Editing a minibinder against a halobacterial polyketide cyclase/dehydrase

The surface this binder covers, on a polyketide cyclase/dehydrase from Halobacteria, is largely hydrophobic: a leucine-bearing loop, a helix that begins with two glycines, and neighbouring strands and loops, with a few arginines supplying charge.

Target sequence: MHMASLPQIERTPNGRRLVVDRVVDAGADAVWTVLTDTEQWPEWGPSVSAVRSGDRYIESGSRGEVQVAGGPWVPFEVDTCGDYRWTWRVAEIPATGHAVTPLGEDRSRVAFEIPLLAGGYAIVCRRALDRIATIAENEDLPTR

Starting binder, 63 residues: MTIIEKWAKKFVRLYKKNGGNPLFEFDPEYQKEFWSDDVKVVDDEEEREQTLLFIFLLAEKML

Computed backbone of the complex, before any changes:
Amino acid sequence: MHMASLPQIERTPNGRRLVVDRVVDAGADAVWTVLTDTEQWPEWGPSVSAVRSGDRYIESGSRGEVQVAGGPWVPFEVDTCGDYRWTWRVAEIPATGHAVTPLGEDRSRVAFEIPLLAGGYAIVCRRALDRIATIAENEDLPTR
Amino acid sequence: MTIIEKWAKKFVRLYKKNGGNPLFEFDPEYQKEFWSDDVKVVDDEEEREQTLLFIFLLAEKML
Repeated sequence: MHMASLPQIERTPNGRRLVVDRVVDAGADAVWTVLTDTEQWPEWGPSVSAVRSGDRYIESGSRGEVQVAGGPWVPFEVDTCGDYRWTWRVAEIPATGHAVTPLGEDRSRVAFEIPLLAGGYAIVCRRALDRIATIAENEDLPTR
Repeated sequence: MTIIEKWAKKFVRLYKKNGGNPLFEFDPEYQKEFWSDDVKVVDDEEEREQTLLFIFLLAEKML
């Protein structure tokens, strides 16, 4: 069984971030689909209870709203999305980054990139990595 | 008490107060208060970043 990493500070295209990752026994495209399919966000997203998105599968510039932790609905905008990495803002605040690295045909690494000043968010992100792995490893990703 | 211990304890207190939901860390008002002058007096940027990392590692062990 693979485990989520302890946080490390790494350089990303958005600057230095606190990164947690894990290995997933699924190919990168399968994991990427789980990360970019907004209908899957409530299943793994650490603070997402529900989603309303203009695009089911996000791309750069995708907009919508998320219900945060069962409370208010707030707007989101996807800043970059491509090459197995995407970033967003939630209520205009820069939020997590999300990345996949292929490790072979049926294996990949998935990571959260967390702003340093919100580094304690790693606690829930590590749990989210386990949920992402479960979804990707156990399913062909059909409509649910 | 060290800066690391002080802020780790504060994080744990707020984490528990918020039902195990660390979303409060994204609030700019919280970040200004929490990460301000105590951490800022560390001149070296790399040392400052390591201090932040150790705060979160210690806080997680205290939970």

All structures here are computed, and each outcome comes from comparing predicted interfaces rather than from measurement.

1. The starting binder is our first baseline. Edits p.Pro22Asp and p.Phe26Tyr change its second helix, where Pro22 touches target Tyr121 and Val124, and Phe26 touches target Pro115, Ala118 and Tyr121. Evaluated together, they greatly hurt predicted binding. No reliable pose emerges. Added polarity may suit this hydrophobic patch poorly, though neither edit can be singled out.

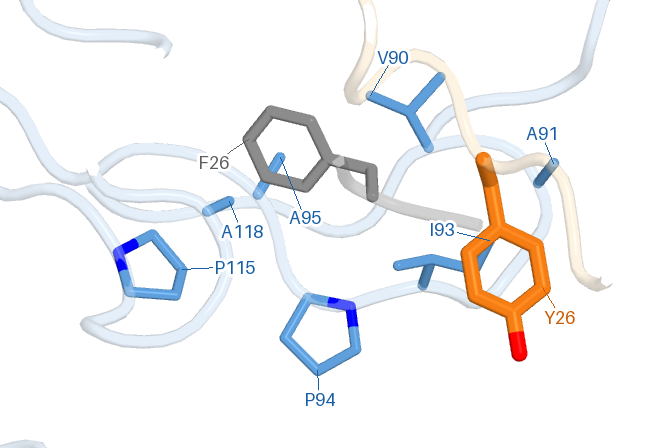
Edit p.Phe26Tyr is overlaid on the baseline pose (old side chain gray, new orange), with target residues including Ile93, Pro115 and Ala118 in blue. Only one of the repeated predictions is pictured each time, with dashes for its possible hydrogen bonds; the text goes by what most predictions agree on, which may be fewer bonds.

2. Edit p.Glu25Ala removes a glutamate that lies against target Ala118 and Gly120 and hydrogen-bonds to the backbone of Gly120 and Tyr121. Predicted binding under this edit is severely impaired. The binder's placement becomes uncertain, suggesting that this particular baseline relies on those bonds to the start of the target helix.

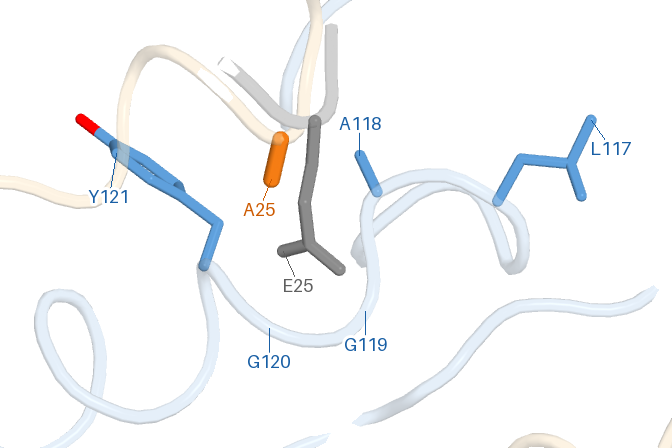
Edit p.Glu25Ala is shown beside target Ala118, Gly120 and Tyr121.

3. Edits p.Asn21Tyr and p.Gln31Phe replace a loop asparagine grazing target Ser47 and Ala69, and a third-helix glutamine resting on target Leu117. Within the binding region, the pair strongly disfavors modelled binding. The complex has no dependable arrangement, perhaps because one or both rings are hard to accommodate.

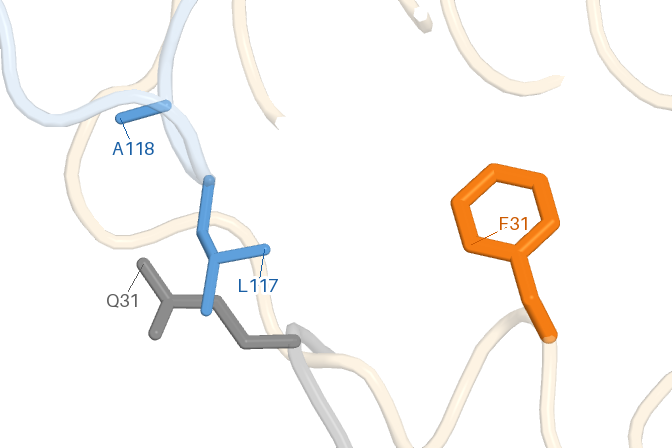
Edit p.Gln31Phe is overlaid on the baseline pose near target Leu117 and Ala118.

4. Edits p.Phe34Ile and p.Phe54Lys replace phenylalanines in the third and fourth helices, neither in steady contact with the target. Swap them in and the binder ends up stronger in prediction, becoming the baseline. Binder Ile34 only brushes target Leu117, and Lys54 makes no lasting contact. Binder Leu52 gains target Leu116 and Leu117 while binder Leu53 loosens from target Pro7, so the helices may have resettled.

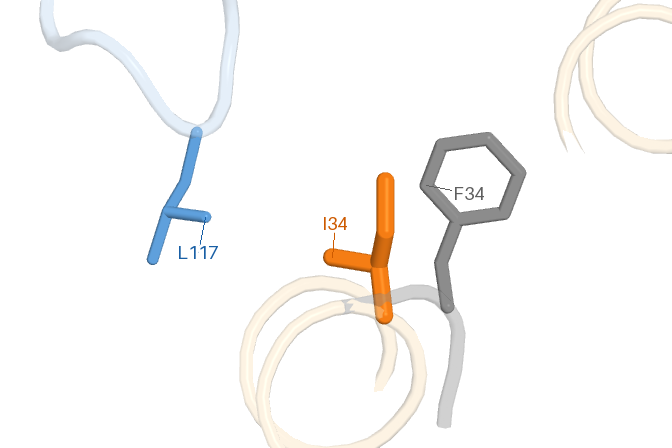
Edit p.Phe34Ile appears with target Leu117.

5. Edit p.Leu52Phe enlarges the fourth-helix leucine now lying against target Leu116 and Leu117. If it is made, the binder is expected to bind worse. The ring keeps only target Leu117, suggesting that a branched side chain fits this loop better.

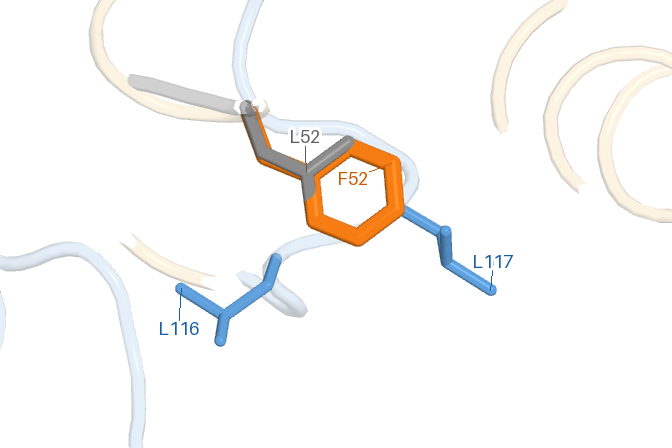
Edit p.Leu52Phe appears with target Leu116 and Leu117.

6. Edit p.Phe26Leu removes a ring that now sits among target Ile93, Ala95, Pro115, Ala118 and Tyr121. On evaluation, it badly hurts predicted binding. Leucine merely grazes target Ala118, and binder Leu23 and Leu52 lose contacts, although binder Leu53 regains target Pro7. Leucine is probably too small to span this pocket.

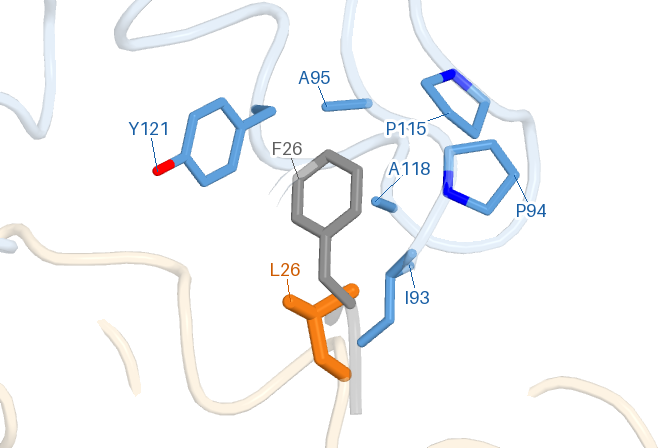
Edit p.Phe26Leu is shown with target Ile93, Ala95, Pro115, Ala118 and Tyr121.

7. Edits p.Phe11Asp and p.Leu23Ala replace a first-helix ring covering target Gly120 and Ile123, and a second-helix leucine touching target Ser47, Val68 and Tyr121. Computed binding under these edits is greatly impaired. No trustworthy pose remains, and the loss of hydrophobic bulk at either site could be responsible.

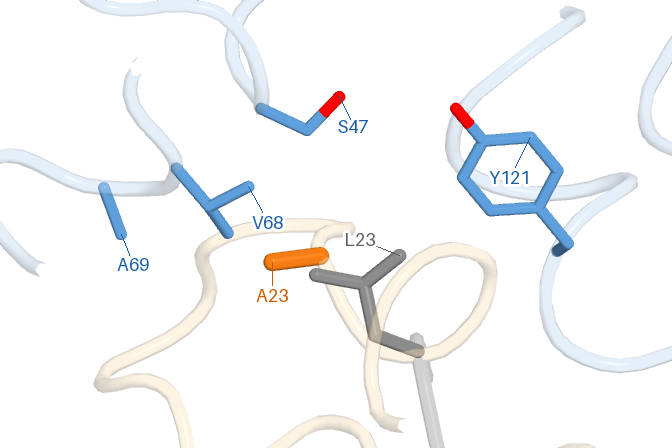
Edit p.Leu23Ala appears with target Ser47, Val68 and Tyr121.

8. Edits p.Gln50Leu and p.Glu60Trp alter the fourth helix. The glutamine skims target Ile9, while the glutamate touches target Ile123 and forms a salt bridge with target Arg126. These interface edits strongly disfavor predicted binding. The binder cannot be placed reliably. Tryptophan's inability to form the bridge may contribute, but the edits are not separated.

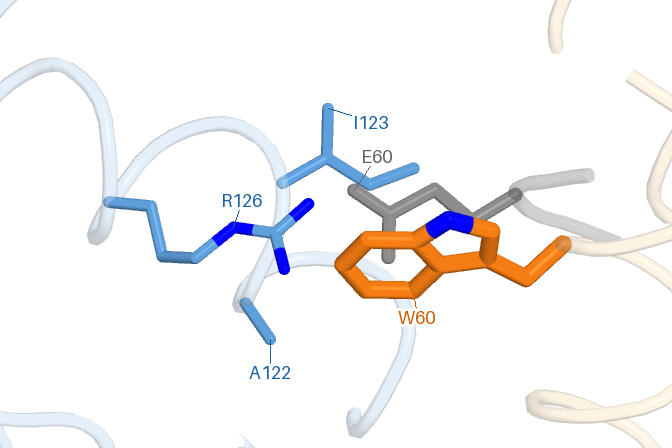
Edit p.Glu60Trp is shown near target Ile123 and Arg126.

9. Edits p.Pro28Lys and p.Glu45Tyr replace a third-helix proline that just reaches target Ile93 and a fourth-helix glutamate with no steady target partner. Swap them in and the modelled binder ends up far weaker. Its pose is uncertain, and such sparse contacts do not explain why.

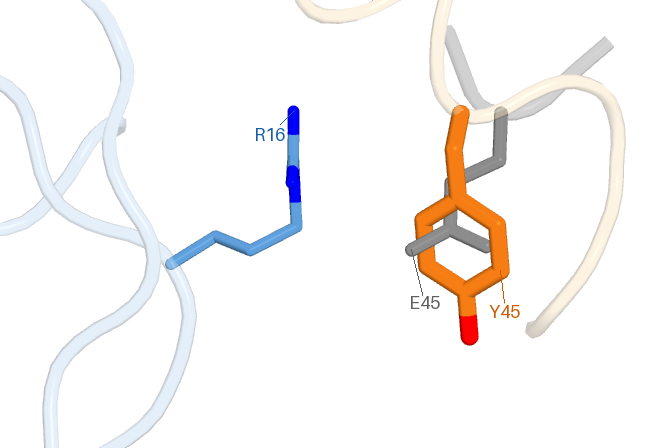
Edit p.Glu45Tyr is overlaid on the baseline pose near target Arg16.

10. Edit p.Phe26Val returns to the ring held by target Ile93, Ala95, Pro115, Ala118 and Tyr121. If it is made, the binder is predicted to bind far worse. No convincing pose forms. Valine is smaller still than leucine and presumably leaves the pocket underfilled.

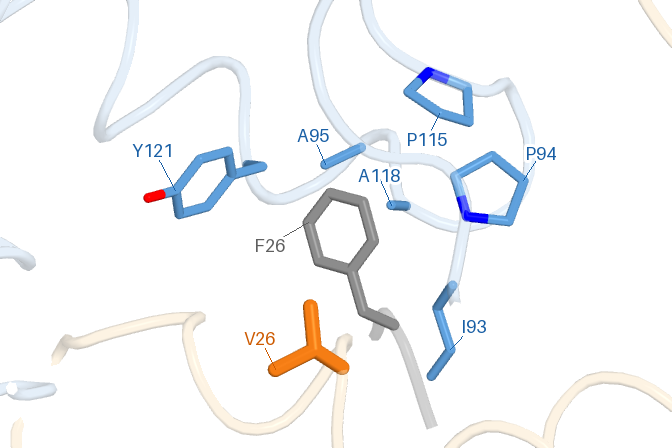
Edit p.Phe26Val appears with target Ile93, Ala95, Pro115, Ala118 and Tyr121.

11. Edit p.Leu53Ala trims a fourth-helix leucine in light contact with target Pro7, Ile9 and Leu18. When evaluated, it hurts computed binding. Alanine settles against target Ile9 alone, so leucine's wider reach may be useful even when each contact is light.

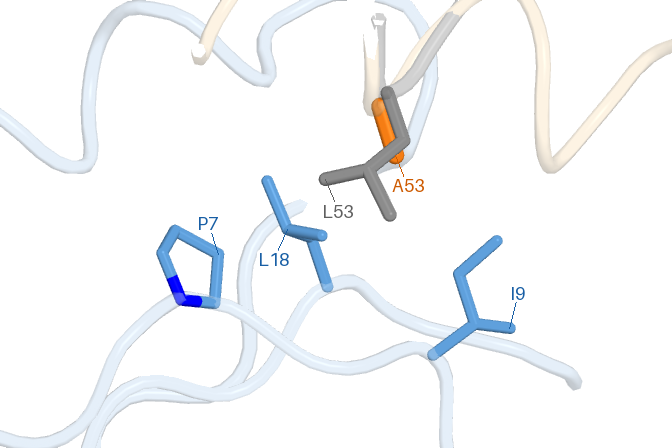
Edit p.Leu53Ala is shown with target Pro7, Ile9 and Leu18.

12. Edits p.Pro22Leu and p.Glu45Asp replace the proline on target Tyr121 and Val124 and shorten a glutamate lacking steady target contact. Predicted binding under the pair is sharply impaired. Binder Leu22 adds target Ile123 and binder Asp45 stays unengaged, but binder Leu23 and Leu52 lose target Tyr121 and Leu116, respectively. Disturbed packing may outweigh the gains, which include binder Leu53 meeting target Pro7.

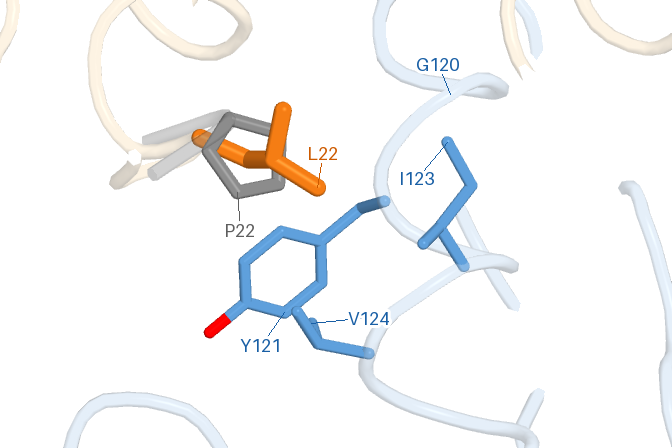
Edit p.Pro22Leu appears with target Tyr121, Ile123 and Val124.

13. Edits p.Glu25Ala and p.Glu49Asp change the glutamate bonded to the backbone of target Gly120 and Tyr121, and a fourth-helix glutamate that touches target Ile9 and Leu116 and pairs with target Arg16. Within the binding region, the combination favors predicted binding and becomes the baseline. Binder Ala25 keeps only target Ala118, Asp49 retains its predecessor's contacts, and binder Glu45 gains a salt bridge to target Arg16. That bridge may offset the lost hydrogen bonds, although the edits from trial 4 also distinguish this design from trial 2.

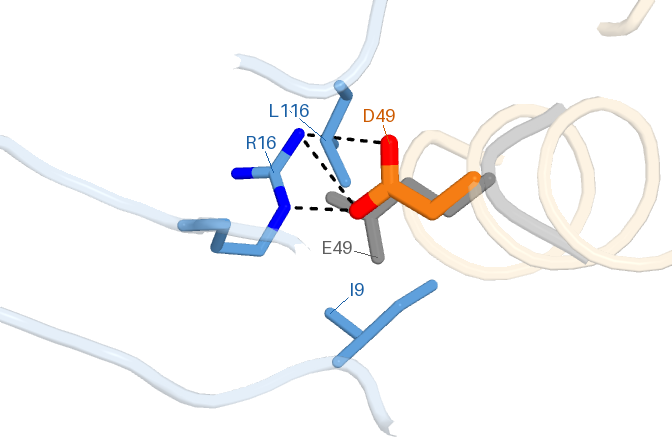
Edit p.Glu49Asp is shown with target Ile9, Arg16 and Leu116.

14. Edits p.Leu23Ile and p.Tyr30Ile replace the leucine now on target Ser47 and Val68 and a third-helix tyrosine brushing target Leu117. Swap them in and the binder ends up much weaker in prediction. Binder Ile23 meets target Tyr121 instead, and binder Ile30 holds no steady contact. Isoleucine's branching near the backbone may suit either helical site poorly.

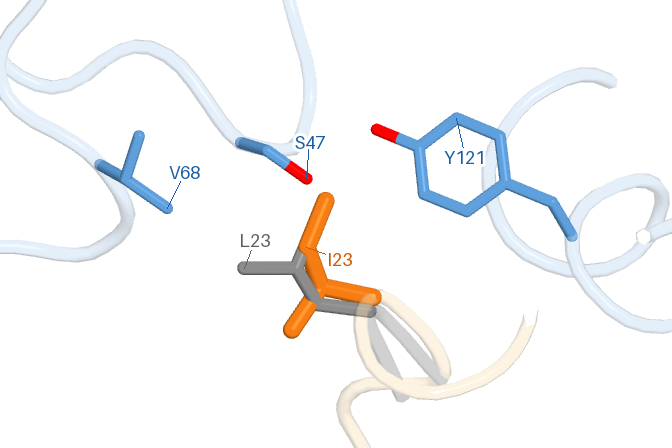
Edit p.Leu23Ile appears with target Ser47, Val68 and Tyr121.

15. Edit p.Asp38Ile replaces a third-helix aspartate with no lasting target contact. If it is made, the binder is expected to bind better, and this becomes the baseline. The isoleucine also stays off the target, but binder Tyr15 picks up target Ile123 and binder Leu52 picks up target Leu116, while binder Asp49 leaves target Ile9. The benefit seems indirect.

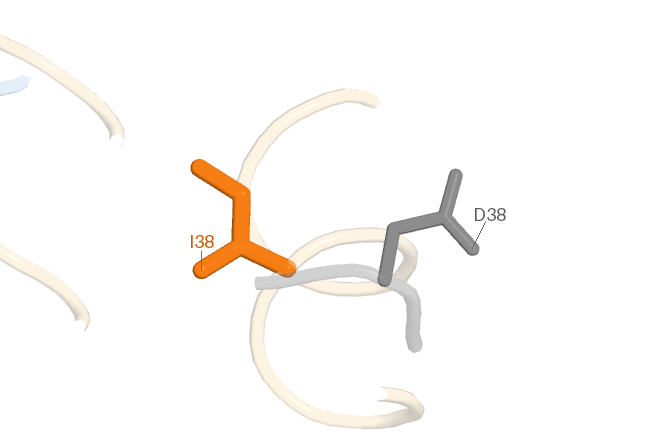
Edit p.Asp38Ile is shown with no target residue close enough to draw.

16. Edits p.Gln31Ile and p.Gln50Ile replace glutamines that rest on target Leu117 and skim target Ile9, respectively. Evaluated jointly, they greatly hurt modelled binding. Both contacts persist, and binder Leu53 loses target Leu18, which hardly explains so large a drop.

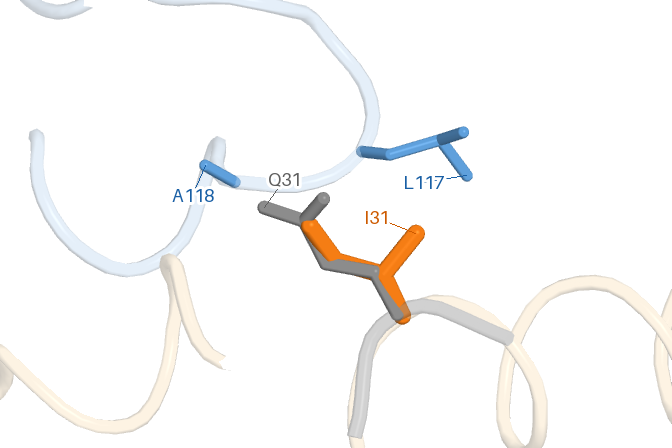
Edit p.Gln31Ile appears with target Leu117 and Ala118.

17. Edit p.Leu57Ile reshapes a fourth-helix side chain lying on target Pro7. Predicted binding under this edit is roughly preserved, and the baseline stays. Isoleucine touches the proline only lightly, suggesting some tolerance for looser packing here.

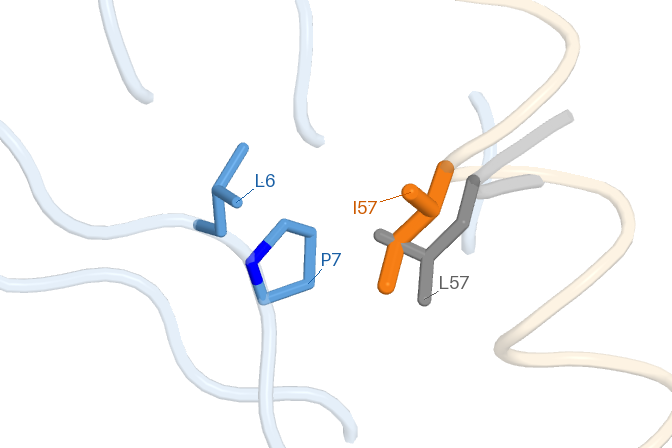
Edit p.Leu57Ile is shown near target Leu6 and Pro7.

18. Edit p.Glu60Asp shortens the glutamate that lies against target Ile123 and Arg126 and forms a salt bridge with the latter. This interface edit has an essentially neutral influence on computed binding and is not carried forward. Aspartate loses the packing but keeps the bridge, so charge probably matters more than length.

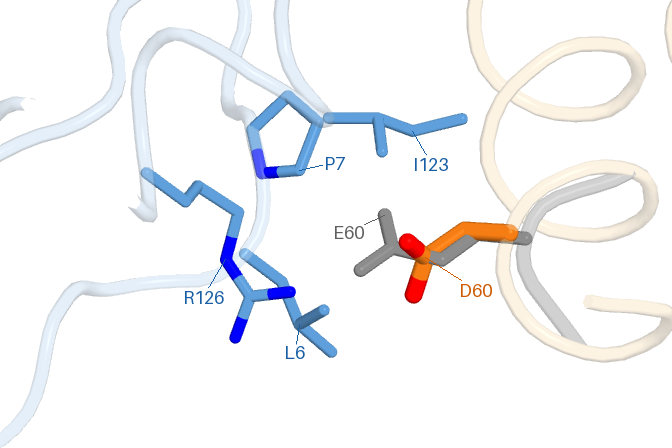
Edit p.Glu60Asp appears with target Ile123 and Arg126.

The best design is the baseline from trial 15, carrying p.Glu25Ala, p.Phe34Ile, p.Asp38Ile, p.Glu49Asp and p.Phe54Lys. It is predicted to bind far better than the start, with a confidently modelled interface.

Final sequence: MTIIEKWAKKFVRLYKKNGGNPLFAFDPEYQKEIWSDIVKVVDDEEERDQTLLKIFLLAEKML

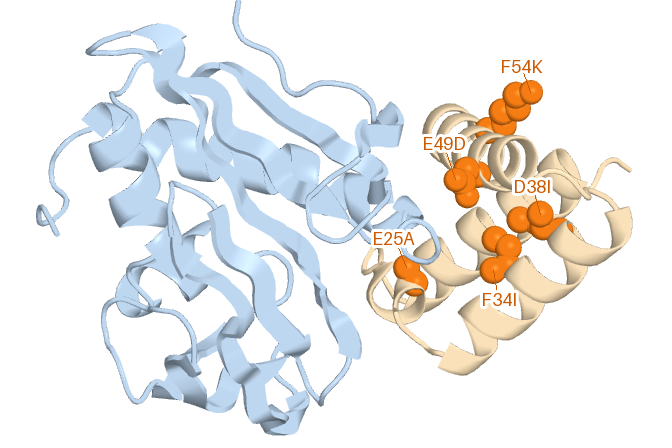
The final complex shows the target in pale blue and the binder in pale orange, with side chains that differ from the start as orange spheres.

Against this target, the predictions favor a closely fitted hydrophobic centre. The clearest preference is phenylalanine at binder position 26, against target Ala95, Pro115, Ala118 and Tyr121. Leucine is preferred at binder position 52, on target Leu116 and Leu117, and at 53, on target Pro7, Ile9 and Leu18. Binder Phe11, Tyr15, Pro22, Leu23 and Phe56 cover the target helix, and binder Gln31 and Trp35 meet target Leu117, though none of these is edited alone.

The predictions also favor acidic side chains facing the arginines: binder Glu45 and Asp49 at target Arg16, and either acid at binder position 60 for target Arg126. Positions off the interface deserve attention too, as binder Ile38 suggests. They argue against shrinking binder positions 26 or 53, putting a ring at 52, and removing the hydrogen bonds of binder Glu25 without supporting edits elsewhere.